# Antibody Fv variants against an Acidobacteriota plasmid stabilization protein

Target, a plasmid stabilization protein from Acidobacteriota: MSQTSSPAHTKVAFKILFTEDALIDLEIILDYIRADDPEAAARFGNALLNHIELLATFPHIGAPVKQRKRVRKVLHTPVRIYYRIHEAKQIIEILHFWHTARQEPNF

Starting Fv, with heavy (H:) and light (L:) chains each numbered sequentially: VH: EVQLVESGGGLVQPGGSLKLSCAASGFTFSDYEMNWVRQAPGKGLEWVARIESKYDNYDTYYADSVKDRFTISRDDSKNTAYLQMNNLKTEDTAVYYCARFDDDPDQPSEYWGQGTLVTVSS VL: QTVVTQEPSLTVSPGGTVTLTCGSSTGAITKDNDVNWVQQKPGQAPRGLIGSTNKRISGTPARFSGSLLGGKAALTLSGVQPEDEAEYYCLLSSPDSDVFGGGTKLTVL

This is the structural model for those sequences.
């Protein structure tokens, strides 16, 4: 009966912020899919947002991008998510959504 | 109210050593990287060294001009950053500032101390 | 070895508009970079004006704005006041180093 899981119950996920570039990247990707299959675009968008919420809980799951301070990347096939971790403020900043068939961004 | 207060500057002969301190207050010191920046008389600002927070394993980085002679360190229990300067040269003469830069994507902040003068003179 | 370049000096009339630039020897400055702008008046400690390339630090007058312009970082002062006469530095941050530009002396005449 005793609720001893207060720390787990009050676990604070990182706040998610999207850069203007990330929003533009996402719009382009979704529009491309939507032109052929609107339901696929909705499914892809929802799955991608769920993955981003996982990052809010586990921000260090992505691999480091050593050329950029505190930047990490994760794959959500066929798109790679680039994000920056702000530990003190508990923020993840989504920087880019990048299709894996393209050359990686030049940081 | 964030405050950074440098101390330990003074006159020293070439080849000598000096240790600077930066006492911090008004924020959770262990959460932030700390920087030393210097300014030679009549010259511009020169970044000297950075020490990361506990979140980045306290990694340290140095400008080429001071590498292998200077050591940045911190004691989070005392809210203090340090700069150990060895084998000092006349070109190390400068006002030394500690600084806290914060790259919050919406509301960045930046704090500087008042500076402490180091004079290296034979 | 990264070199960050600023105009050595600029002059502007009170009420005028001036743009200071900050360029990197290693390539274009983009929104994936982190640029700070710092003001310093004679005999004083430096003061942060802009962080994260285009975000005003608390206390920075609205006449200061940061932006990207043609592969460089830019600081624009609109409606310049006599008290804006100072030296202005840009700081370009990277994972293993930070580099200041040489500074721009702004004269208000």
């Amino acid at each position: 009966m005793s609720q001893t899981s207060s720390p787990a119950h009050t676990k604070v996920a990182f706040k998610i912020l999207f850069t203007e570039d990330a929003l533009i990247d996402l719009e382009i990707i979704l529009d491309y899919i939507r032109a052929d299959d609107p339901e696929a675009a909705a499914r892809f968008g929802n799955a991608l947002l769920n993955h981003i919420e996982l990052l809010a809980t586990f921000p260090h799951i992505g691999a480091p991008v050593k050329q950029r301070k505190r930047v990490r990347k994760v794959l959500h096939t066929p798109v790679r998510i680039y994000y920056r971790i702000h530990e003190a403020k508990q923020i993840i900043e989504i920087l880019h959504f990048w299709h894996t068939a393209r050359q990686e961004p030049n940081f | 109210e964030v405050q950074l207060v440098e101390s330990g500057g003074g006159l020293v002969q070439p080849g000598g050593s000096l240790k600077l301190s930066c006492a911090a207050s008004g924020f959770t010191f262990s959460d932030y990287e700390m920087n030393w920046v210097r300014q030679a008389p009549g010259k511009g600002l020169e970044w000297v060294a950075r020490i990361e927070s506990k979140y980045d394993n306290y990694d340290t980085y140095y400008a080429d001009s001071v590498k292998d002679r200077f050591t940045i360190s911190r004691d989070d229990s005392k809210n203090t950053a340090y700069l150990q300067m060895n084998n000092l040269k006349t070109e190390d003469t400068a006002v030394y500032y500690c600084a806290r830069f914060d790259d919050d994507p919406d509301q960045p902040s930046e704090y500087w101390g008042q500076g402490t003068l180091v004079t290296v003179s034979s | 070895q990264t070199v960050v370049t600023q105009e050595p000096s600029l002059t502007v009339s009170p009420g005028g508009t001036v743009t200071l630039t900050c360029g990197s020897s290693t390539g274009a400055i983009t929104k994936d970079n982190d640029v700070n702008w710092v003001q310093q008046k004679p005999g004083q400690a430096p003061r942060g004006l802009i962080g994260s390339t285009n975000k005003r630090i608390s206390g920075t007058p609205a006449r200061f704005s940061g932006s990207l312009l043609g592969g460089k970082a830019a600081l624009t002062l609109s409606g310049v006041q006599p008290e804006d006469e100072a030296e202005y530095y840009c700081l370009l941050s990277s994972p293993d180093s930070d580099v200041f530009g040489g500074g721009t002396k702004l004269t208000v005449l």

All structures and changes in binding here are computed, not measured.

## CDR-H1 and CDR-H2

Trial 1 carries D to W at position H:31 and R to E at position H:50, and is predicted to underperform its parent, the best design so far. Neither design docks reliably, so contacts cannot explain the result.

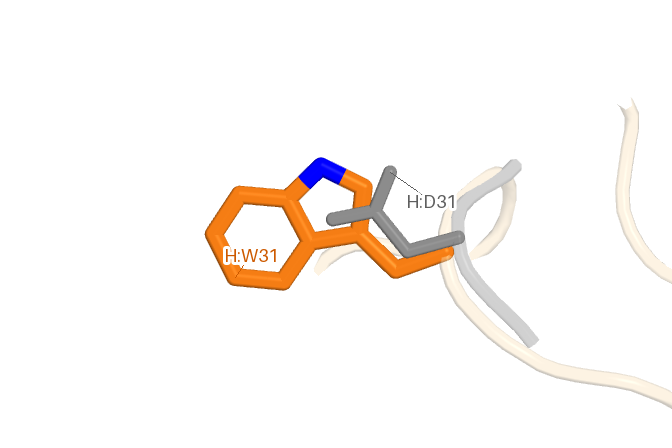
D to W at position H:31, parent overlaid on the variant's pose, with the old side chain gray and the new orange; target residues, otherwise blue, are too distant to draw. Only one of the repeated predictions is pictured each time, with dashes for its possible hydrogen bonds; some don't hold up in repeat predictions, and the text doesn't count them.

Trial 2, with R to W at position H:50 and Y to G at position H:55, shows reduced predicted binding. Its placement on the target is also uncertain, leaving the cause open. The starting design remains the parent.

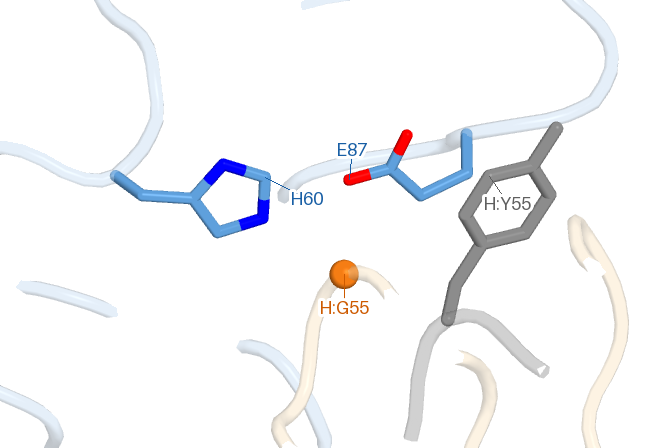
Y to G at position H:55, with target H60 and E87.

## CDR-L1 and CDR-L3

Trial 3 combines N to H at position L:33 with P to K at position L:95, and the predicted effect is to boost binding. A defined pose now appears: L:H33 rests against target F107, and L:K95 grazes the target's K66–K69 loop. Either substitution could be responsible, and both carry forward.

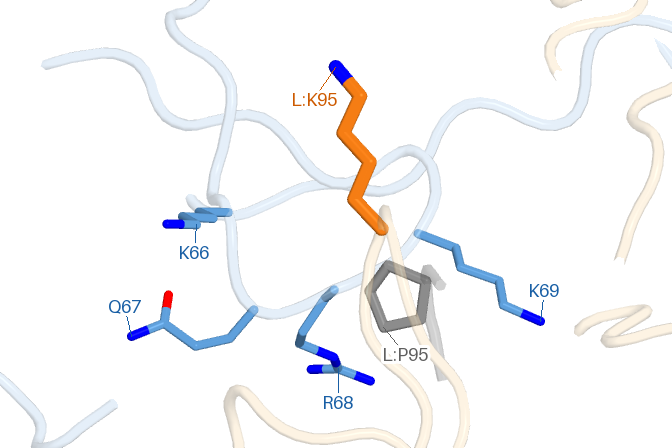
P to K at position L:95, with target K66, Q67, R68 and K69.

In trial 4, introducing D to E at position L:32 is expected to raise binding. Like aspartate, glutamate makes a backbone hydrogen bond to target R68, hydrogen-bonds to H96 and packs against H96 and F107. It adds a salt bridge with R68 and packing against target P105, suggesting that the reach of one extra methylene helps. Elsewhere, L:K95 gains a backbone-to-backbone hydrogen bond with target Q67, and H:D56 meets target R70. This variant becomes the parent.

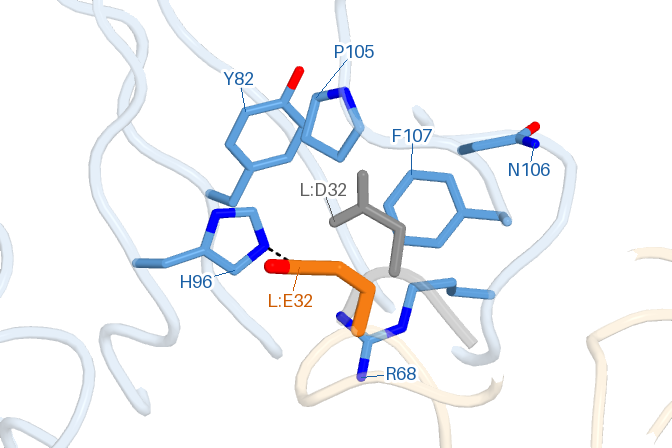
D to E at position L:32, with target R68, H96, P105 and F107.

## CDR-H3 and the light-chain loops

Trial 5, P to F at position H:105 with E to D at position L:32, is a predicted regression from the parent. The phenylalanine keeps proline's contacts with target L17 and E93 but loses H86 and I91. Shortening L:32 undoes the gains of trial 4, so the phenylalanine's own cost is unclear. Neither substitution is kept.

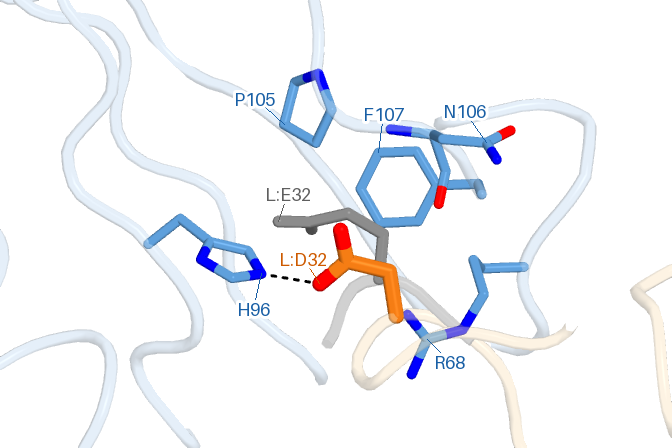
E to D at position L:32, with target R68, H96, P105 and F107.

Trial 6 carries K to Y at position L:95 and falls far below the parent in modelled binding. Lysine lies along target Q67 and R68, whereas tyrosine contacts K66 and loses the backbone bond to Q67. A flexible, unbranched side chain may let the two backbones meet where a ring does not. L:K95 stays.

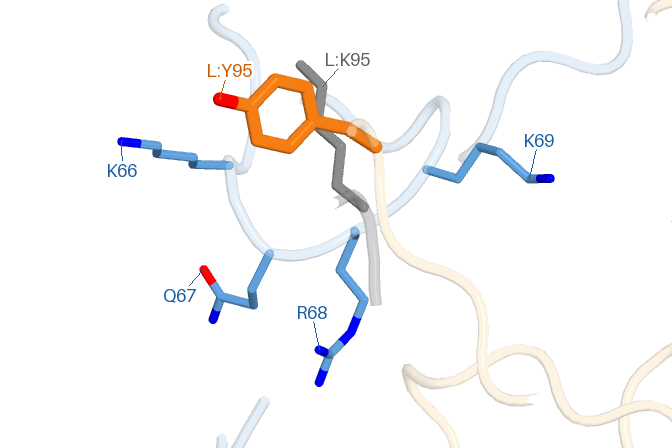
K to Y at position L:95, with target K66, Q67, R68 and K69.

Trial 7, with D to N at position H:104 and S to Y at position L:93, shows sharply reduced predicted binding. The neutral asparagine still lies against target K89 but cannot form aspartate's salt bridge. The bridges from H:D102 to K89 and L:E32 to R68 also disappear, while L:93 only skims target K69 as either residue. Lost charge pairing is a plausible cause, although the tyrosine may contribute. The parent stands.

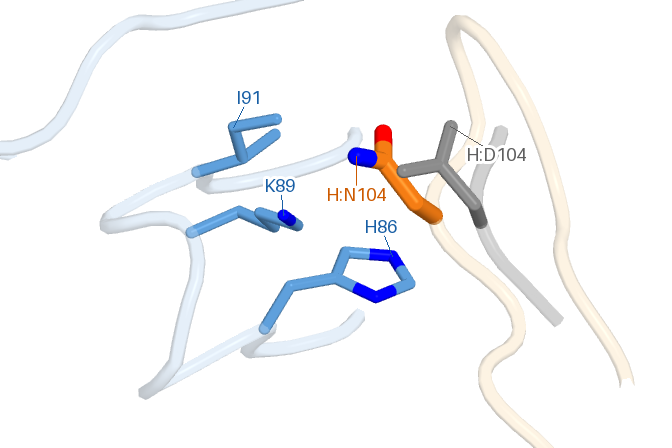
D to N at position H:104, with target H86, K89 and I91.

Trial 8 makes P to L at position H:105 alone, and the computed effect is to reduce binding greatly. Like phenylalanine, leucine retains target L17 and E93 while losing H86 and I91. Hydrophobicity therefore seems insufficient here. Proline's compact ring restricts the backbone and may shape CDR-H3 to fit these target strands. It is retained.

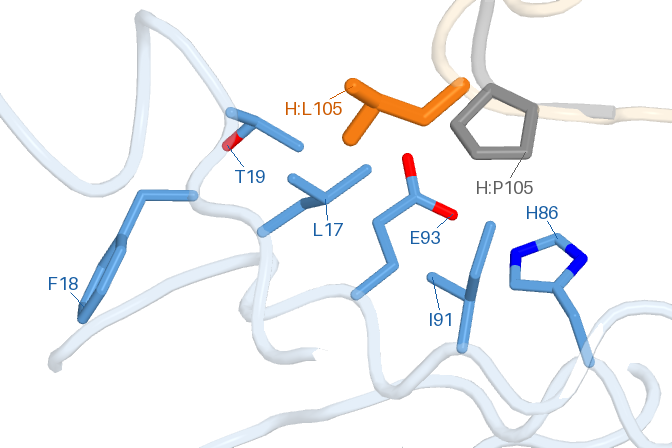
P to L at position H:105, with target L17, H86, I91 and E93.

In trial 9, introducing D to Q at position H:103 is expected to lower binding steeply. Aspartate forms salt bridges with both R70 and R84 of the target, while the longer, neutral glutamine only brushes R84 and H86. H:E52 and H:D56 pick up bridges to R70, apparently without compensating. A negative charge placed to serve both arginines seems important, and H:D103 stays.

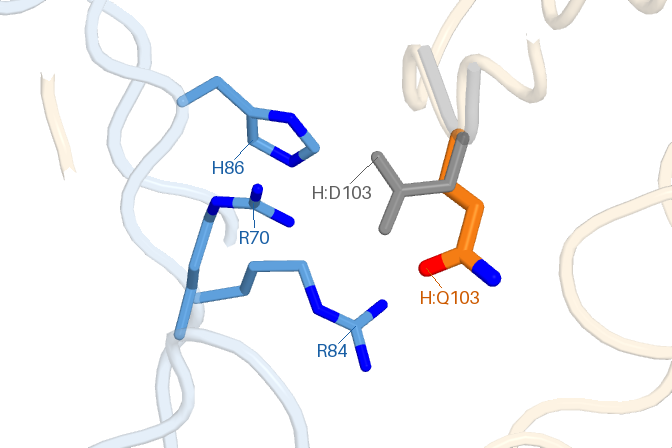
D to Q at position H:103, with target R70, R84 and H86.

Trial 10, D to N at position H:103 with P to L at position H:105, is a large predicted regression. Asparagine is close to aspartate in size yet loses both arginine bridges, and leucine again gives up target H86 and I91. This fits a need for charge at H:103, but leucine is already costly alone, so the asparagine's share is unknown. Both are dropped.

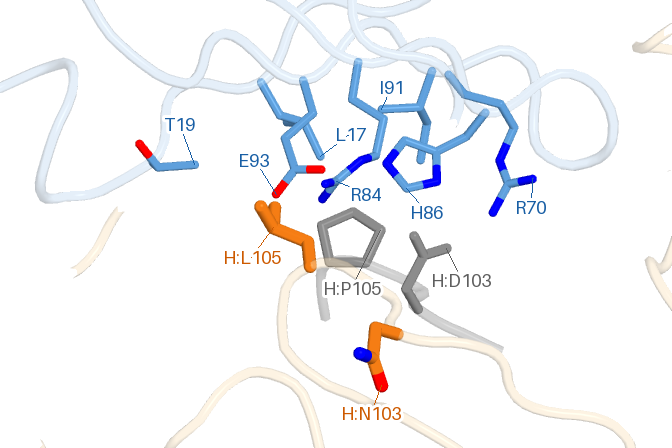
D to N at position H:103 and P to L at position H:105, with target L17, R70, R84, H86, I91 and E93.

## Contacts with the target's loops and strands

Trial 11 carries D to N at position H:56 and H to F at position L:33, and is predicted to underperform the parent. Packing between H:56 and target R70 dwindles to a glancing contact. In this parent, L:H33 lightly touches target R68, N106 and F107, while phenylalanine brushes only R68. Either loss could matter, and neither substitution carries forward.

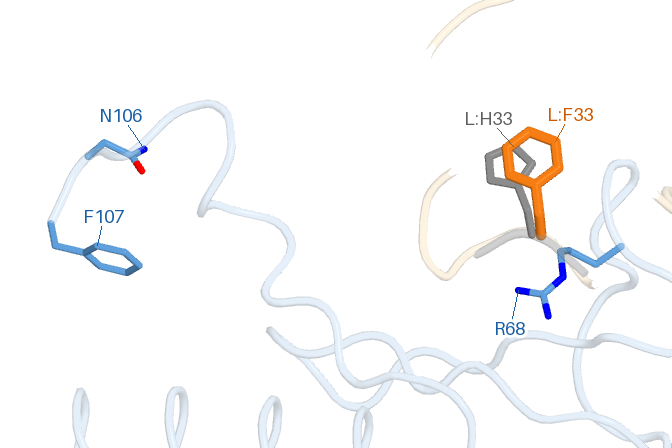
H to F at position L:33, with target R68, N106 and F107.

Trial 12, with D to L at position H:31 and K to H at position L:95, shows weaker computed binding. H:31 sits against target A88 before and after. Histidine contacts target K66 and R68 but, like tyrosine, loses the backbone bond to Q67. That again suggests rings fit poorly at L:95, though the two substitutions are not separated. The parent is unchanged.

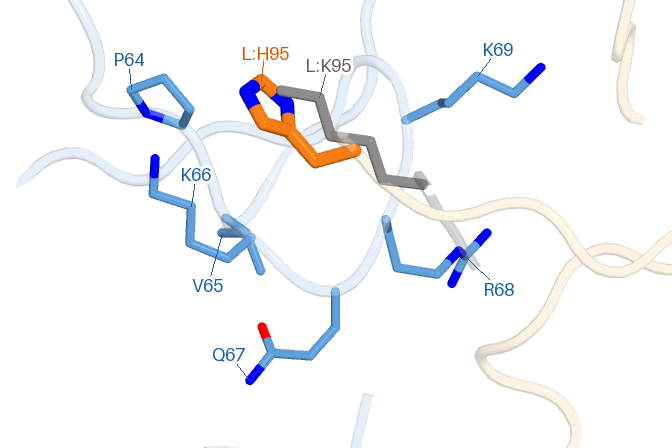
K to H at position L:95, with the target stretch from P64 to K69.

Trial 13 pairs D to Y at position H:106 with E to F at position L:32, and the predicted effect is to boost binding greatly. Where aspartate hardly reaches target L17, tyrosine packs against L17 and I91 and hydrogen-bonds to K15. Its ring and hydroxyl suit a nonpolar patch with a polar neighbour.

At L:32, phenylalanine gives up the salt bridge to target R68 and the hydrogen bond to H96. It keeps the backbone bond to R68 and the packing against target H96, P105 and F107, and adds W98. Across aspartate, glutamate and phenylalanine, coverage of this ring-rich patch seems to matter more than charge. The gain belongs to the pair, since neither is tested alone, and both enter the parent.

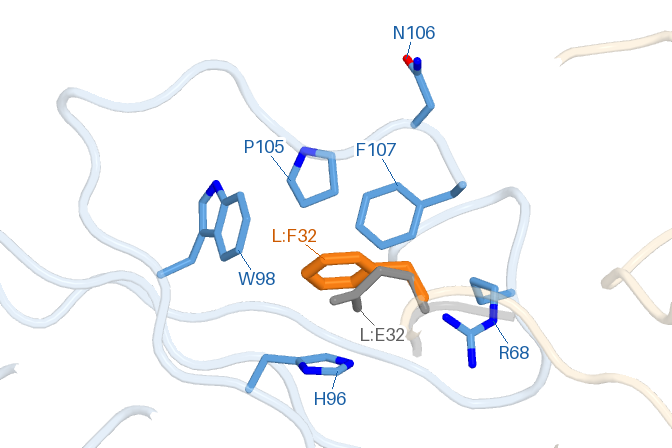
E to F at position L:32, with target R68, H96, W98, P105 and F107.

## Heavy-chain contacts around target K69 and L17

In trial 14, introducing R to D at position H:50 and Y to W at position H:106 is expected to lower binding. Aspartate replaces a close approach of like charges with a salt bridge to target K69. H:E52 also gains bridges to K69 and R70, but L:D98 loses its bridge to K69. Tryptophan keeps target L17 while losing I91 and the K15 hydrogen bond. These losses may outweigh the new charge pairing, though neither substitution is isolated. Both are set aside.

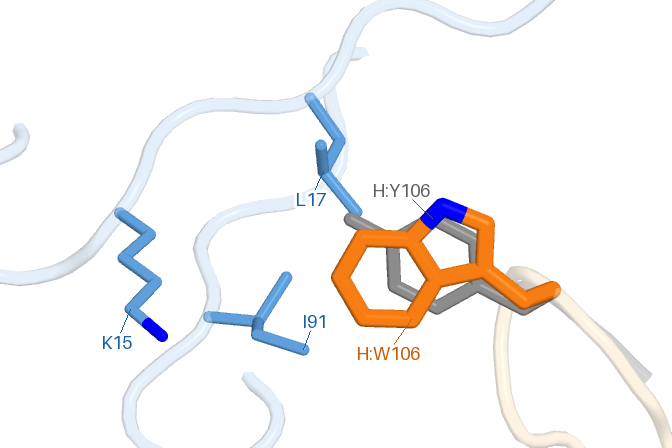
Y to W at position H:106, with target K15, L17 and I91.

Trial 15, E to D at position H:33, gives essentially no predicted change from the parent. The shorter acid switches its salt bridge from target K69 to R70. H:D56 also gains a bridge to R70, while H:D103 loses its own. The exchanges appear to balance, and H:E33 stays.

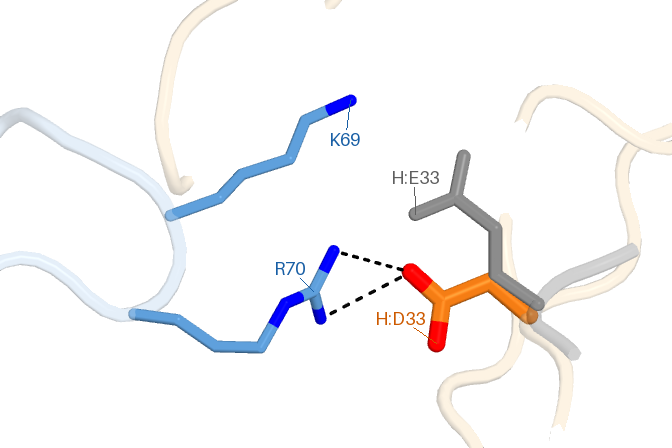
E to D at position H:33, with target K69 and R70.

## The whole interface

The best design is the trial 13 variant, predicted to bind far better than the start and modelled with a confident interface. It differs from the start by H:Y106, L:F32, L:H33 and L:K95.

Its sequence: VH: EVQLVESGGGLVQPGGSLKLSCAASGFTFSDYEMNWVRQAPGKGLEWVARIESKYDNYDTYYADSVKDRFTISRDDSKNTAYLQMNNLKTEDTAVYYCARFDDDPYQPSEYWGQGTLVTVSS VL: QTVVTQEPSLTVSPGGTVTLTCGSSTGAITKFHDVNWVQQKPGQAPRGLIGSTNKRISGTPARFSGSLLGGKAALTLSGVQPEDEAEYYCLLSSKDSDVFGGGTKLTVL

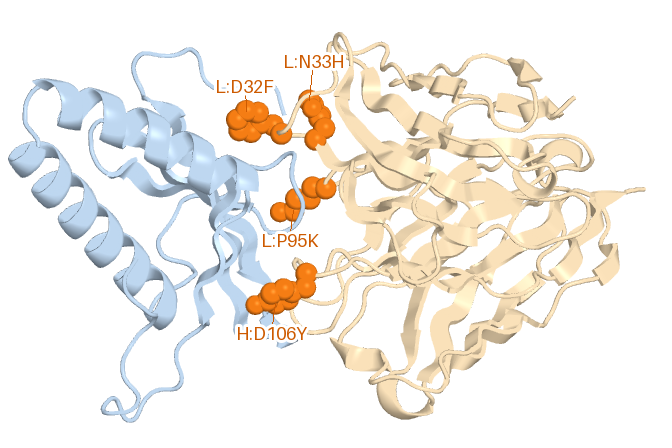
The whole complex, with the target pale blue, the binder pale orange and side chains that differ from the start as orange spheres.

The predictions favor acidic side chains facing the target's basic residues, most clearly H:D103 at R70 and R84, and probably H:D102 and H:D104 at K89. Further salt bridges join L:D34 to target R68 and R84, H:E33 and L:D98 to K69, and L:K31 to D25. Either acid serves at H:33.

For packing, they favor proline at H:105 and the combination of tyrosine at H:106, against target L17 and I91, with phenylalanine at L:32, against target H96, W98, P105 and F107. Flexible lysine is preferred at L:95 beside target Q67, accompanied by histidine at L:33 near F107.

They argue against neutralizing H:103, replacing H:P105 with a larger hydrophobic residue, or placing an aromatic ring at L:95. On evidence from paired substitutions only, they also disfavor asparagine at H:104 and tryptophan at H:106.